Shaping a minibinder against a DUF6265 protein

A phenylalanine sits on a strand of our target, a DUF6265 domain-containing protein from Bacteroidota, where it forms a hydrophobic patch with nearby isoleucines. The site also offers serines, lysines and an arginine.

The target sequence: MILSRHFKSQLLTLACVTLAYTGSYAQQKSSPIAQAKWLIGSWRNQSAKTLDTETWNKLNDSTFLGRSYSLAGTDTVSSEHIRLEQHVGKLYYIPTVKNQNNGKAVTFTLTSVNKKQLVFENPEHDFPQKITYTQITKDSLLAEISGLRKGKLKAIQFPMKRVK

The starting minibinder, 82 residues long: RARSSLSASAGRLAPAMAALIVYYLFEALGGKPVSLDEIASSPELRRRALEEFVRRITPEEREAFGIDSDEEVRELFEELFQ

All structures and binding effects here come from computation, and none is an experimental observation.

At the start, the binder's first helix lies across the target's strands, reaching Phe158, Ser70 and Val77, while its fifth helix faces target Arg149, Lys150 and Lys154. Each candidate is made from the current lead, the best design so far, and compared with it.

What happens with Arg12Met, in the binder's first helix?

Result: The candidate is a better predicted binder and becomes the current lead. Arginine makes a salt bridge with target Glu54 and a hydrogen bond to Tyr133. Methionine gives these up, but still packs against target Tyr133 and Phe158 and also rests on Glu54, Ala143 and Met160. A flexible nonpolar chain probably suits this largely hydrophobic patch better than a charge.

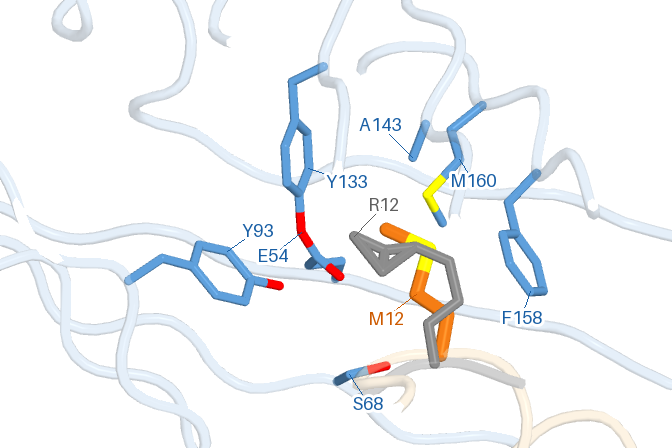
Arg12Met, with the old side chain gray, the new one orange, and target residues including Glu54, Tyr133 and Phe158 blue. Throughout, dashed lines are the polar contacts of just the one model drawn; only those that persist from model to model count as bonds in the text.

How does Glu75Gly, in the fifth helix, fare?

Result: Computed binding drops sharply. The glutamate's salt bridge with target Lys150 is gone, and the binder can no longer be placed reliably. Glycine may also loosen the helix.

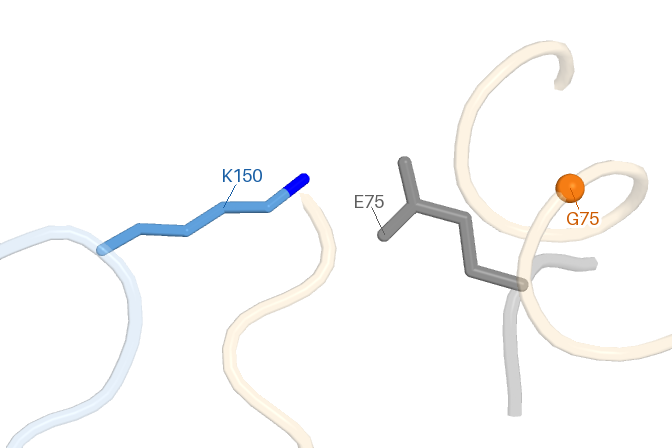
Glu75Gly beside target Lys150.

What does Leu13Val do in the first helix?

Result: It comes out behind in the prediction. Both side chains touch target Ile145, Ile156 and Phe158, so the contacts alone do not explain the loss. The shorter valine may fit less snugly, and its branching near the backbone is less suited to a helix.

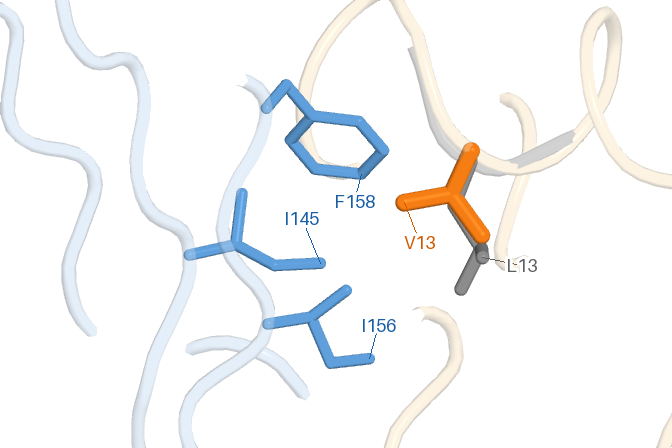
Leu13Val with target Ile145, Ile156 and Phe158.

And Glu72Ala, in the fifth helix?

Result: This candidate is predicted to bind far worse. Glutamate pairs with target Arg149 and Lys154, whereas alanine has no charge to offer them, and the modelled complex becomes uncertain.

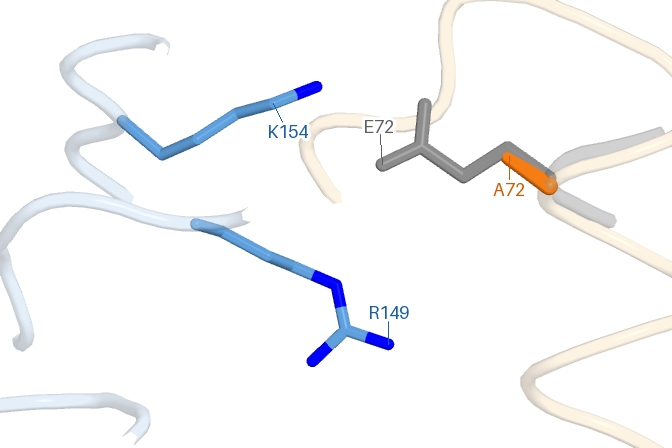
Glu72Ala, laid onto the earlier design's pose, with target Arg149 and Lys154.

What should we expect from Ala19Tyr, in the first helix?

Result: It is a much poorer predicted binder. Alanine nestles against target Thr50, Ser70 and Val77, and with tyrosine no dependable arrangement emerges. The ring is probably too large for the space.

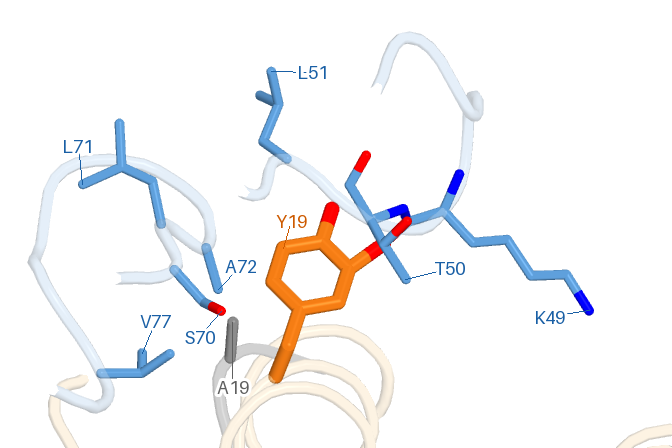
Ala19Tyr among target residues including Thr50, Ser70 and Val77.

Which way does Leu76Glu, in the fifth helix, move things?

Result: Computed binding goes down. Leucine's packing against target Arg149 becomes a salt bridge, and binder Glu72 and Glu79 gain bridges to target Lys152 and Lys150. However, binder Asp68 loses target Lys154, and binder Met12 loses target Tyr133. Exposed charge pairs may be worth less than the contacts given up.

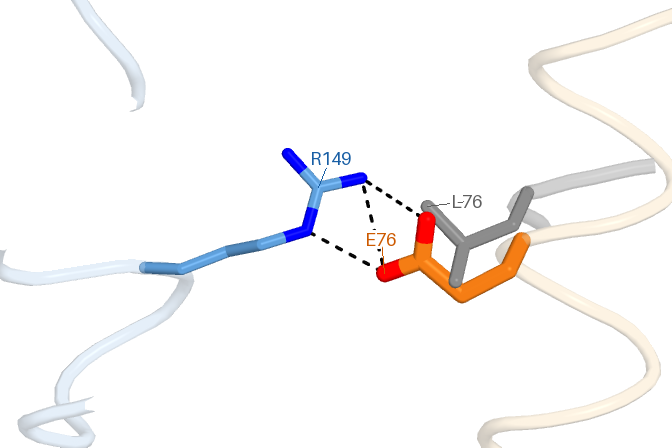
Leu76Glu beside target Arg149.

What about Glu75Trp, one position earlier?

Result: In the prediction it scores below the current lead. Tryptophan leans on target Lys150 in place of the salt bridge. The backbone of binder Phe65 and Gly66 gains hydrogen bonds to target Arg149, while binder Pro15 leaves target Glu80. Taken with glycine, this suggests that packing only partly substitutes for the charge.

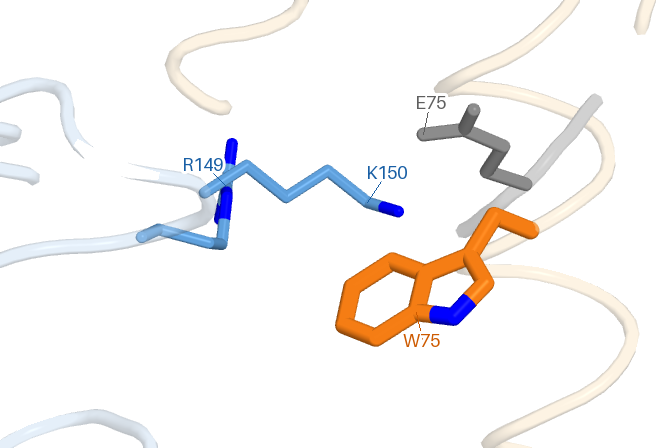
Glu75Trp with target Arg149 and Lys150.

How does the fifth helix take Glu72Gln?

Result: The candidate comes out far behind in the prediction, with no trustworthy placement on the target. Glutamine is about the size of glutamate but cannot form its salt bridges with target Arg149 and Lys154. Since alanine also does badly, the negative charge seems to be what counts.

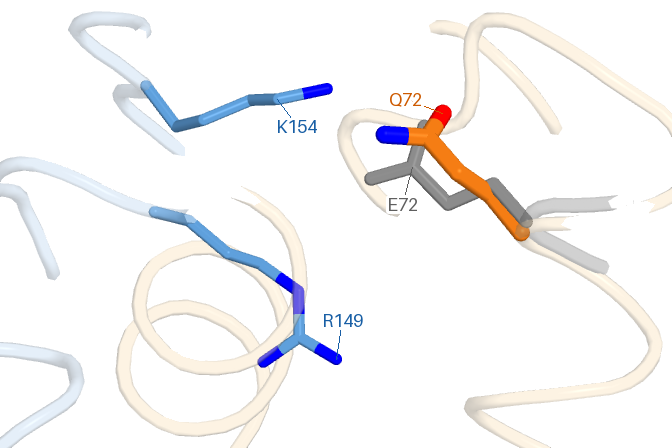
Glu72Gln, overlaid on the earlier design's pose, with target Arg149 and Lys154.

What follows from Gly66Leu, in a binder loop?

Result: Computed binding falls steeply, and the binder's position is left in doubt. Glycine's backbone makes a hydrogen bond to target Lys154. Leucine may crowd the target or resist the loop shape that this bond requires.

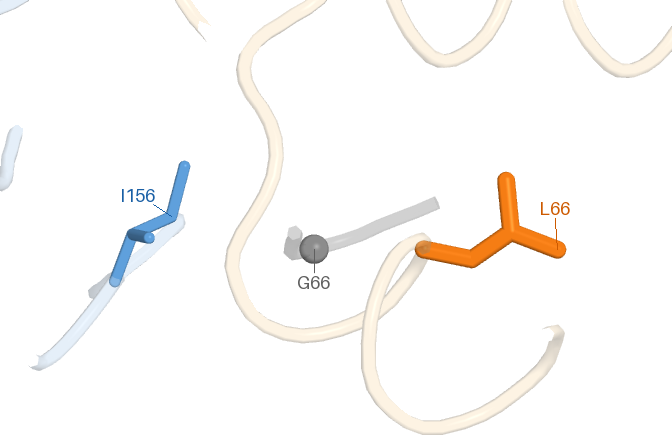
Gly66Leu, laid onto the earlier design's pose, near target Ile156.

Where does Pro15Asn, in the first helix, leave us?

Result: It is predicted to bind far better and becomes the current lead. Proline rests on target Glu80 and bonds to Ser70 through its backbone. Asparagine instead hydrogen-bonds to the backbone and side chain of target Ser68 and to Ser78, against which it also packs. A small amide appears to suit these serines well enough to outweigh binder Met12 losing touch with target Tyr133.

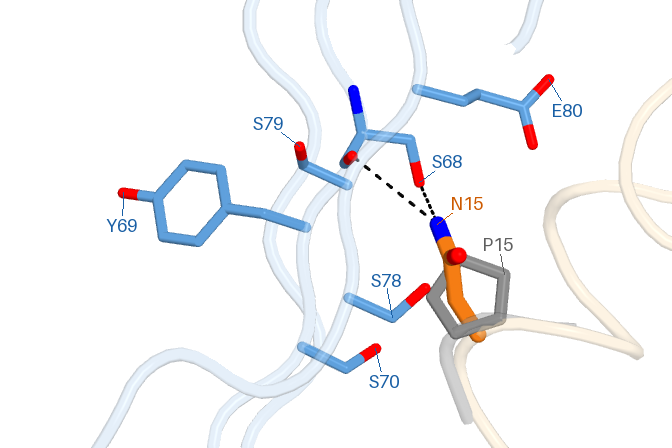
Pro15Asn with target residues including Ser68, Ser70, Ser78 and Glu80.

Next door, what does Ala16Pro do?

Result: This mutation gives a poorer predicted binder. Alanine only grazes target Asp52, Ser70 and Phe158. Proline presses against Asp52, and binder Met12 and Leu13 gain packing in the hydrophobic patch. Those gains do not explain the decline, but proline lacks a backbone amide hydrogen and may strain the helix.

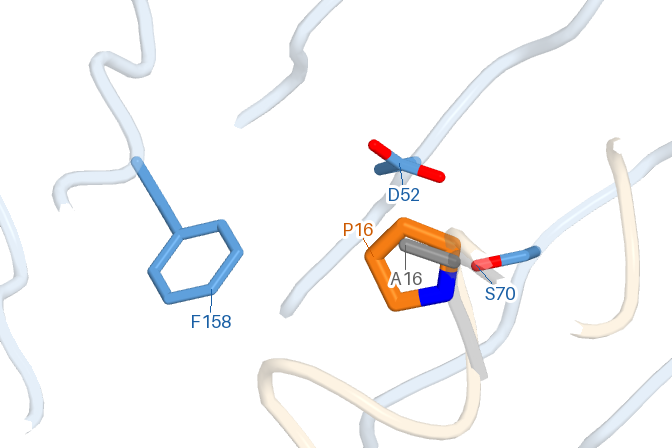
Ala16Pro with target Asp52, Ser70 and Phe158.

What if Ser7Asp, in the opening loop, comes together with Phe26Arg, in the first helix?

Result: Computed binding goes up, and both mutations join the current lead. Serine only brushes target Glu80 and Val97, whereas aspartate hydrogen-bonds to target His125. Phenylalanine has no lasting partner, whereas arginine bonds to the backbone of target Ala72 and forms a salt bridge with Asp75. Binder Asn15 loses its bond to the side chain of target Ser68. Either mutation could supply the gain, since neither is tested alone.

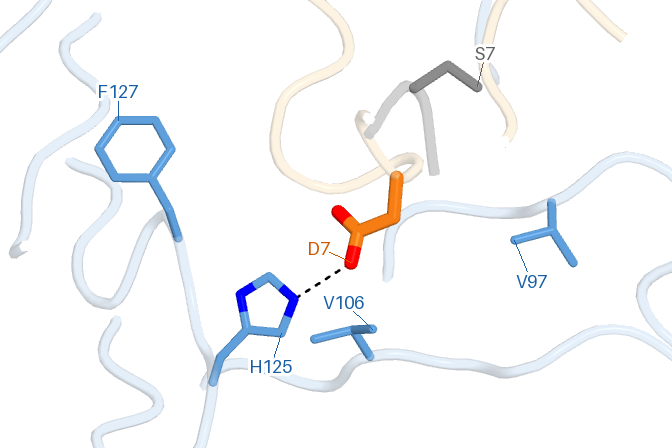
Ser7Asp with target Val97, Val106, His125 and Phe127.

How does Asn15Tyr, in the first helix, compare?

Result: It is predicted to bind worse. Tyrosine lies along target Ser78, Ser79 and Glu80, with hydrogen bonds to Ser70 and the Ser79 backbone. These apparently do not make up for asparagine's bonds to target Ser78 and the Ser68 backbone.

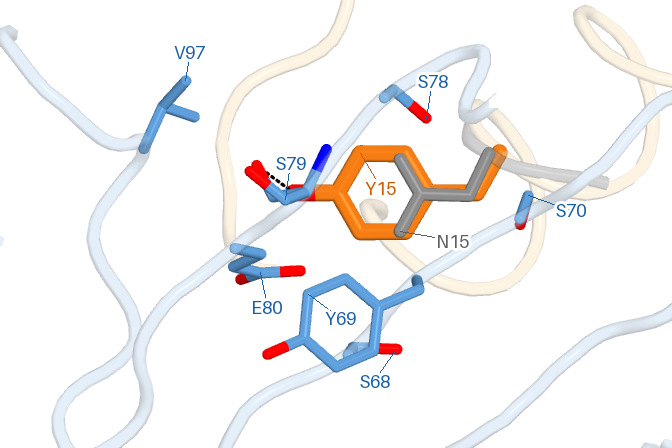
Asn15Tyr with target residues including Ser68, Ser78, Ser79 and Glu80.

What comes of pairing Tyr24Leu, in the first helix, with Phe81Leu, in the fifth?

Result: Computed binding is about the same, and the current lead stays. Tyrosine packs against target Lys49 and hydrogen-bonds to it, while leucine hardly reaches it. Binder position 81 has no consistent contact either way. Binder Asn15 picks up contacts with target Ser79, which might offset the loss.

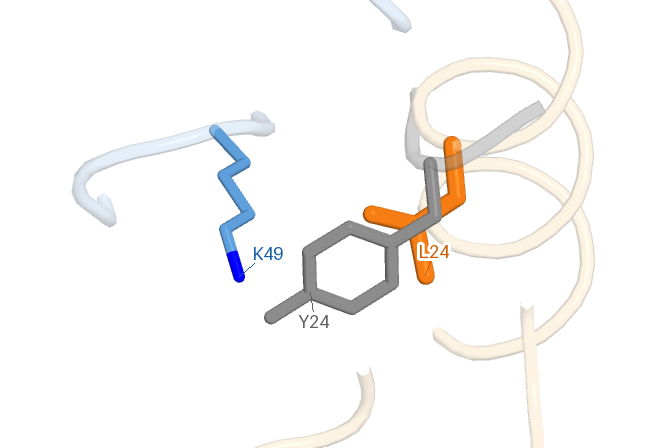
Tyr24Leu beside target Lys49.

And Asn15Phe together with Ala19Leu, both in the first helix?

Result: The pair scores far below the current lead in the prediction. Phenylalanine trades asparagine's hydrogen bonds for packing on target Asp52, Ser68, Tyr69, Ser70 and Val77. Leucine keeps target Thr50 and Ser70 but exchanges Val77 for Asp52. Although binder Ser9 gains target Val106, binder Val22 loses target Ala72 and Val77, and binder Glu79 loses target Arg149. The added bulk may displace the helix, but we cannot divide the blame between the mutations.

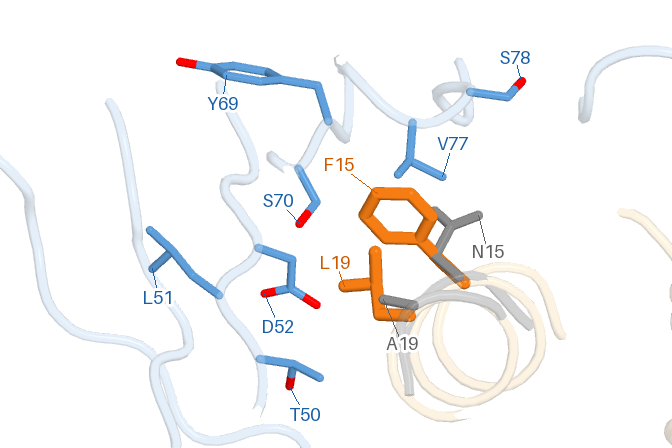
Asn15Phe and Ala19Leu with target residues including Thr50, Asp52, Ser70 and Val77.

What is the effect of Leu36Val, in the second helix?

Result: The candidate comes out roughly level in the prediction and is not kept. Either side chain packs against target Val77, so the smaller one seems sufficient.

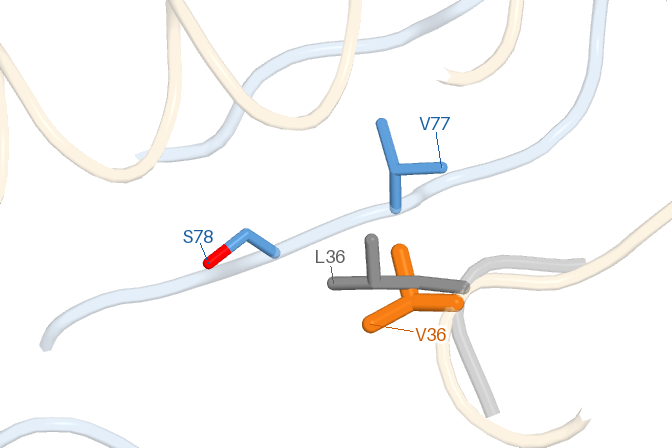
Leu36Val with target Val77 and Ser78.

How about Arg3Leu, in the opening loop?

Result: Predicted binding hardly changes, so arginine stays. In the current lead it has no stable partner on the target. Leucine touches target Ser78, but a nonpolar contact with a small polar residue probably adds little.

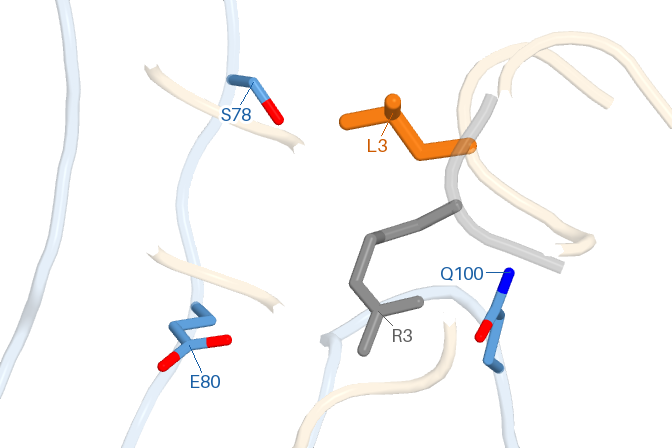
Arg3Leu with target Ser78, Glu80 and Gln100.

The best design overall carries Ser7Asp, Arg12Met, Pro15Asn and Phe26Arg. It is predicted to bind far better than the starting design, and its interface is modelled with confidence.

Its sequence: RARSSLDASAGMLANAMAALIVYYLREALGGKPVSLDEIASSPELRRRALEEFVRRITPEEREAFGIDSDEEVRELFEELFQ

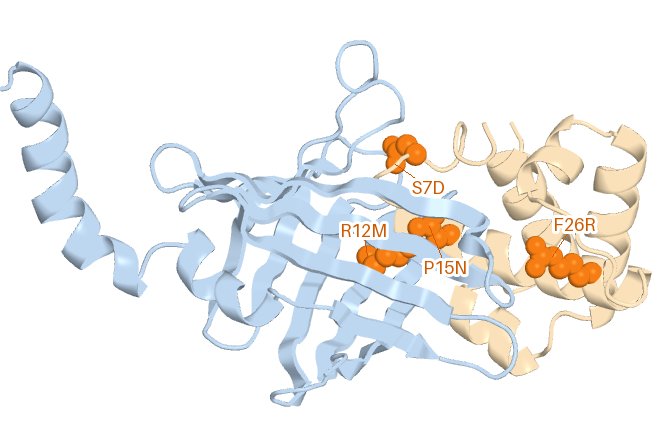
The final complex, with the target pale blue, the binder pale orange, and side chains that differ from the start as orange spheres.

So what does this target want from a binder? Along the first helix, the predictions favor methionine at 12 and leucine at 13 against the hydrophobic patch around target Phe158. They favor asparagine at 15, bonding to target Ser68 and Ser78, and small alanines at 16 and 19. Binder Asp7 and Arg26, supported only as a pair, add polar links to target His125, Ala72 and Asp75.

Facing the target's positive cluster of Arg149, Lys150 and Lys154, the predictions favor negative charges at binder positions 72 and 75, leucine at 76, and glycine at 66 in the nearby loop. Binder positions 3, 24, 36 and 81 appear tolerant of the mutations tried.

The predictions argue against removing those negative charges, and against aromatic rings at 15, bulk at 19 or 66, proline at 16, valine at 13 and glutamate at 76. Extra contacts alone do not ensure better computed binding: each side chain has to suit the space, the polarity and the backbone shape at its position.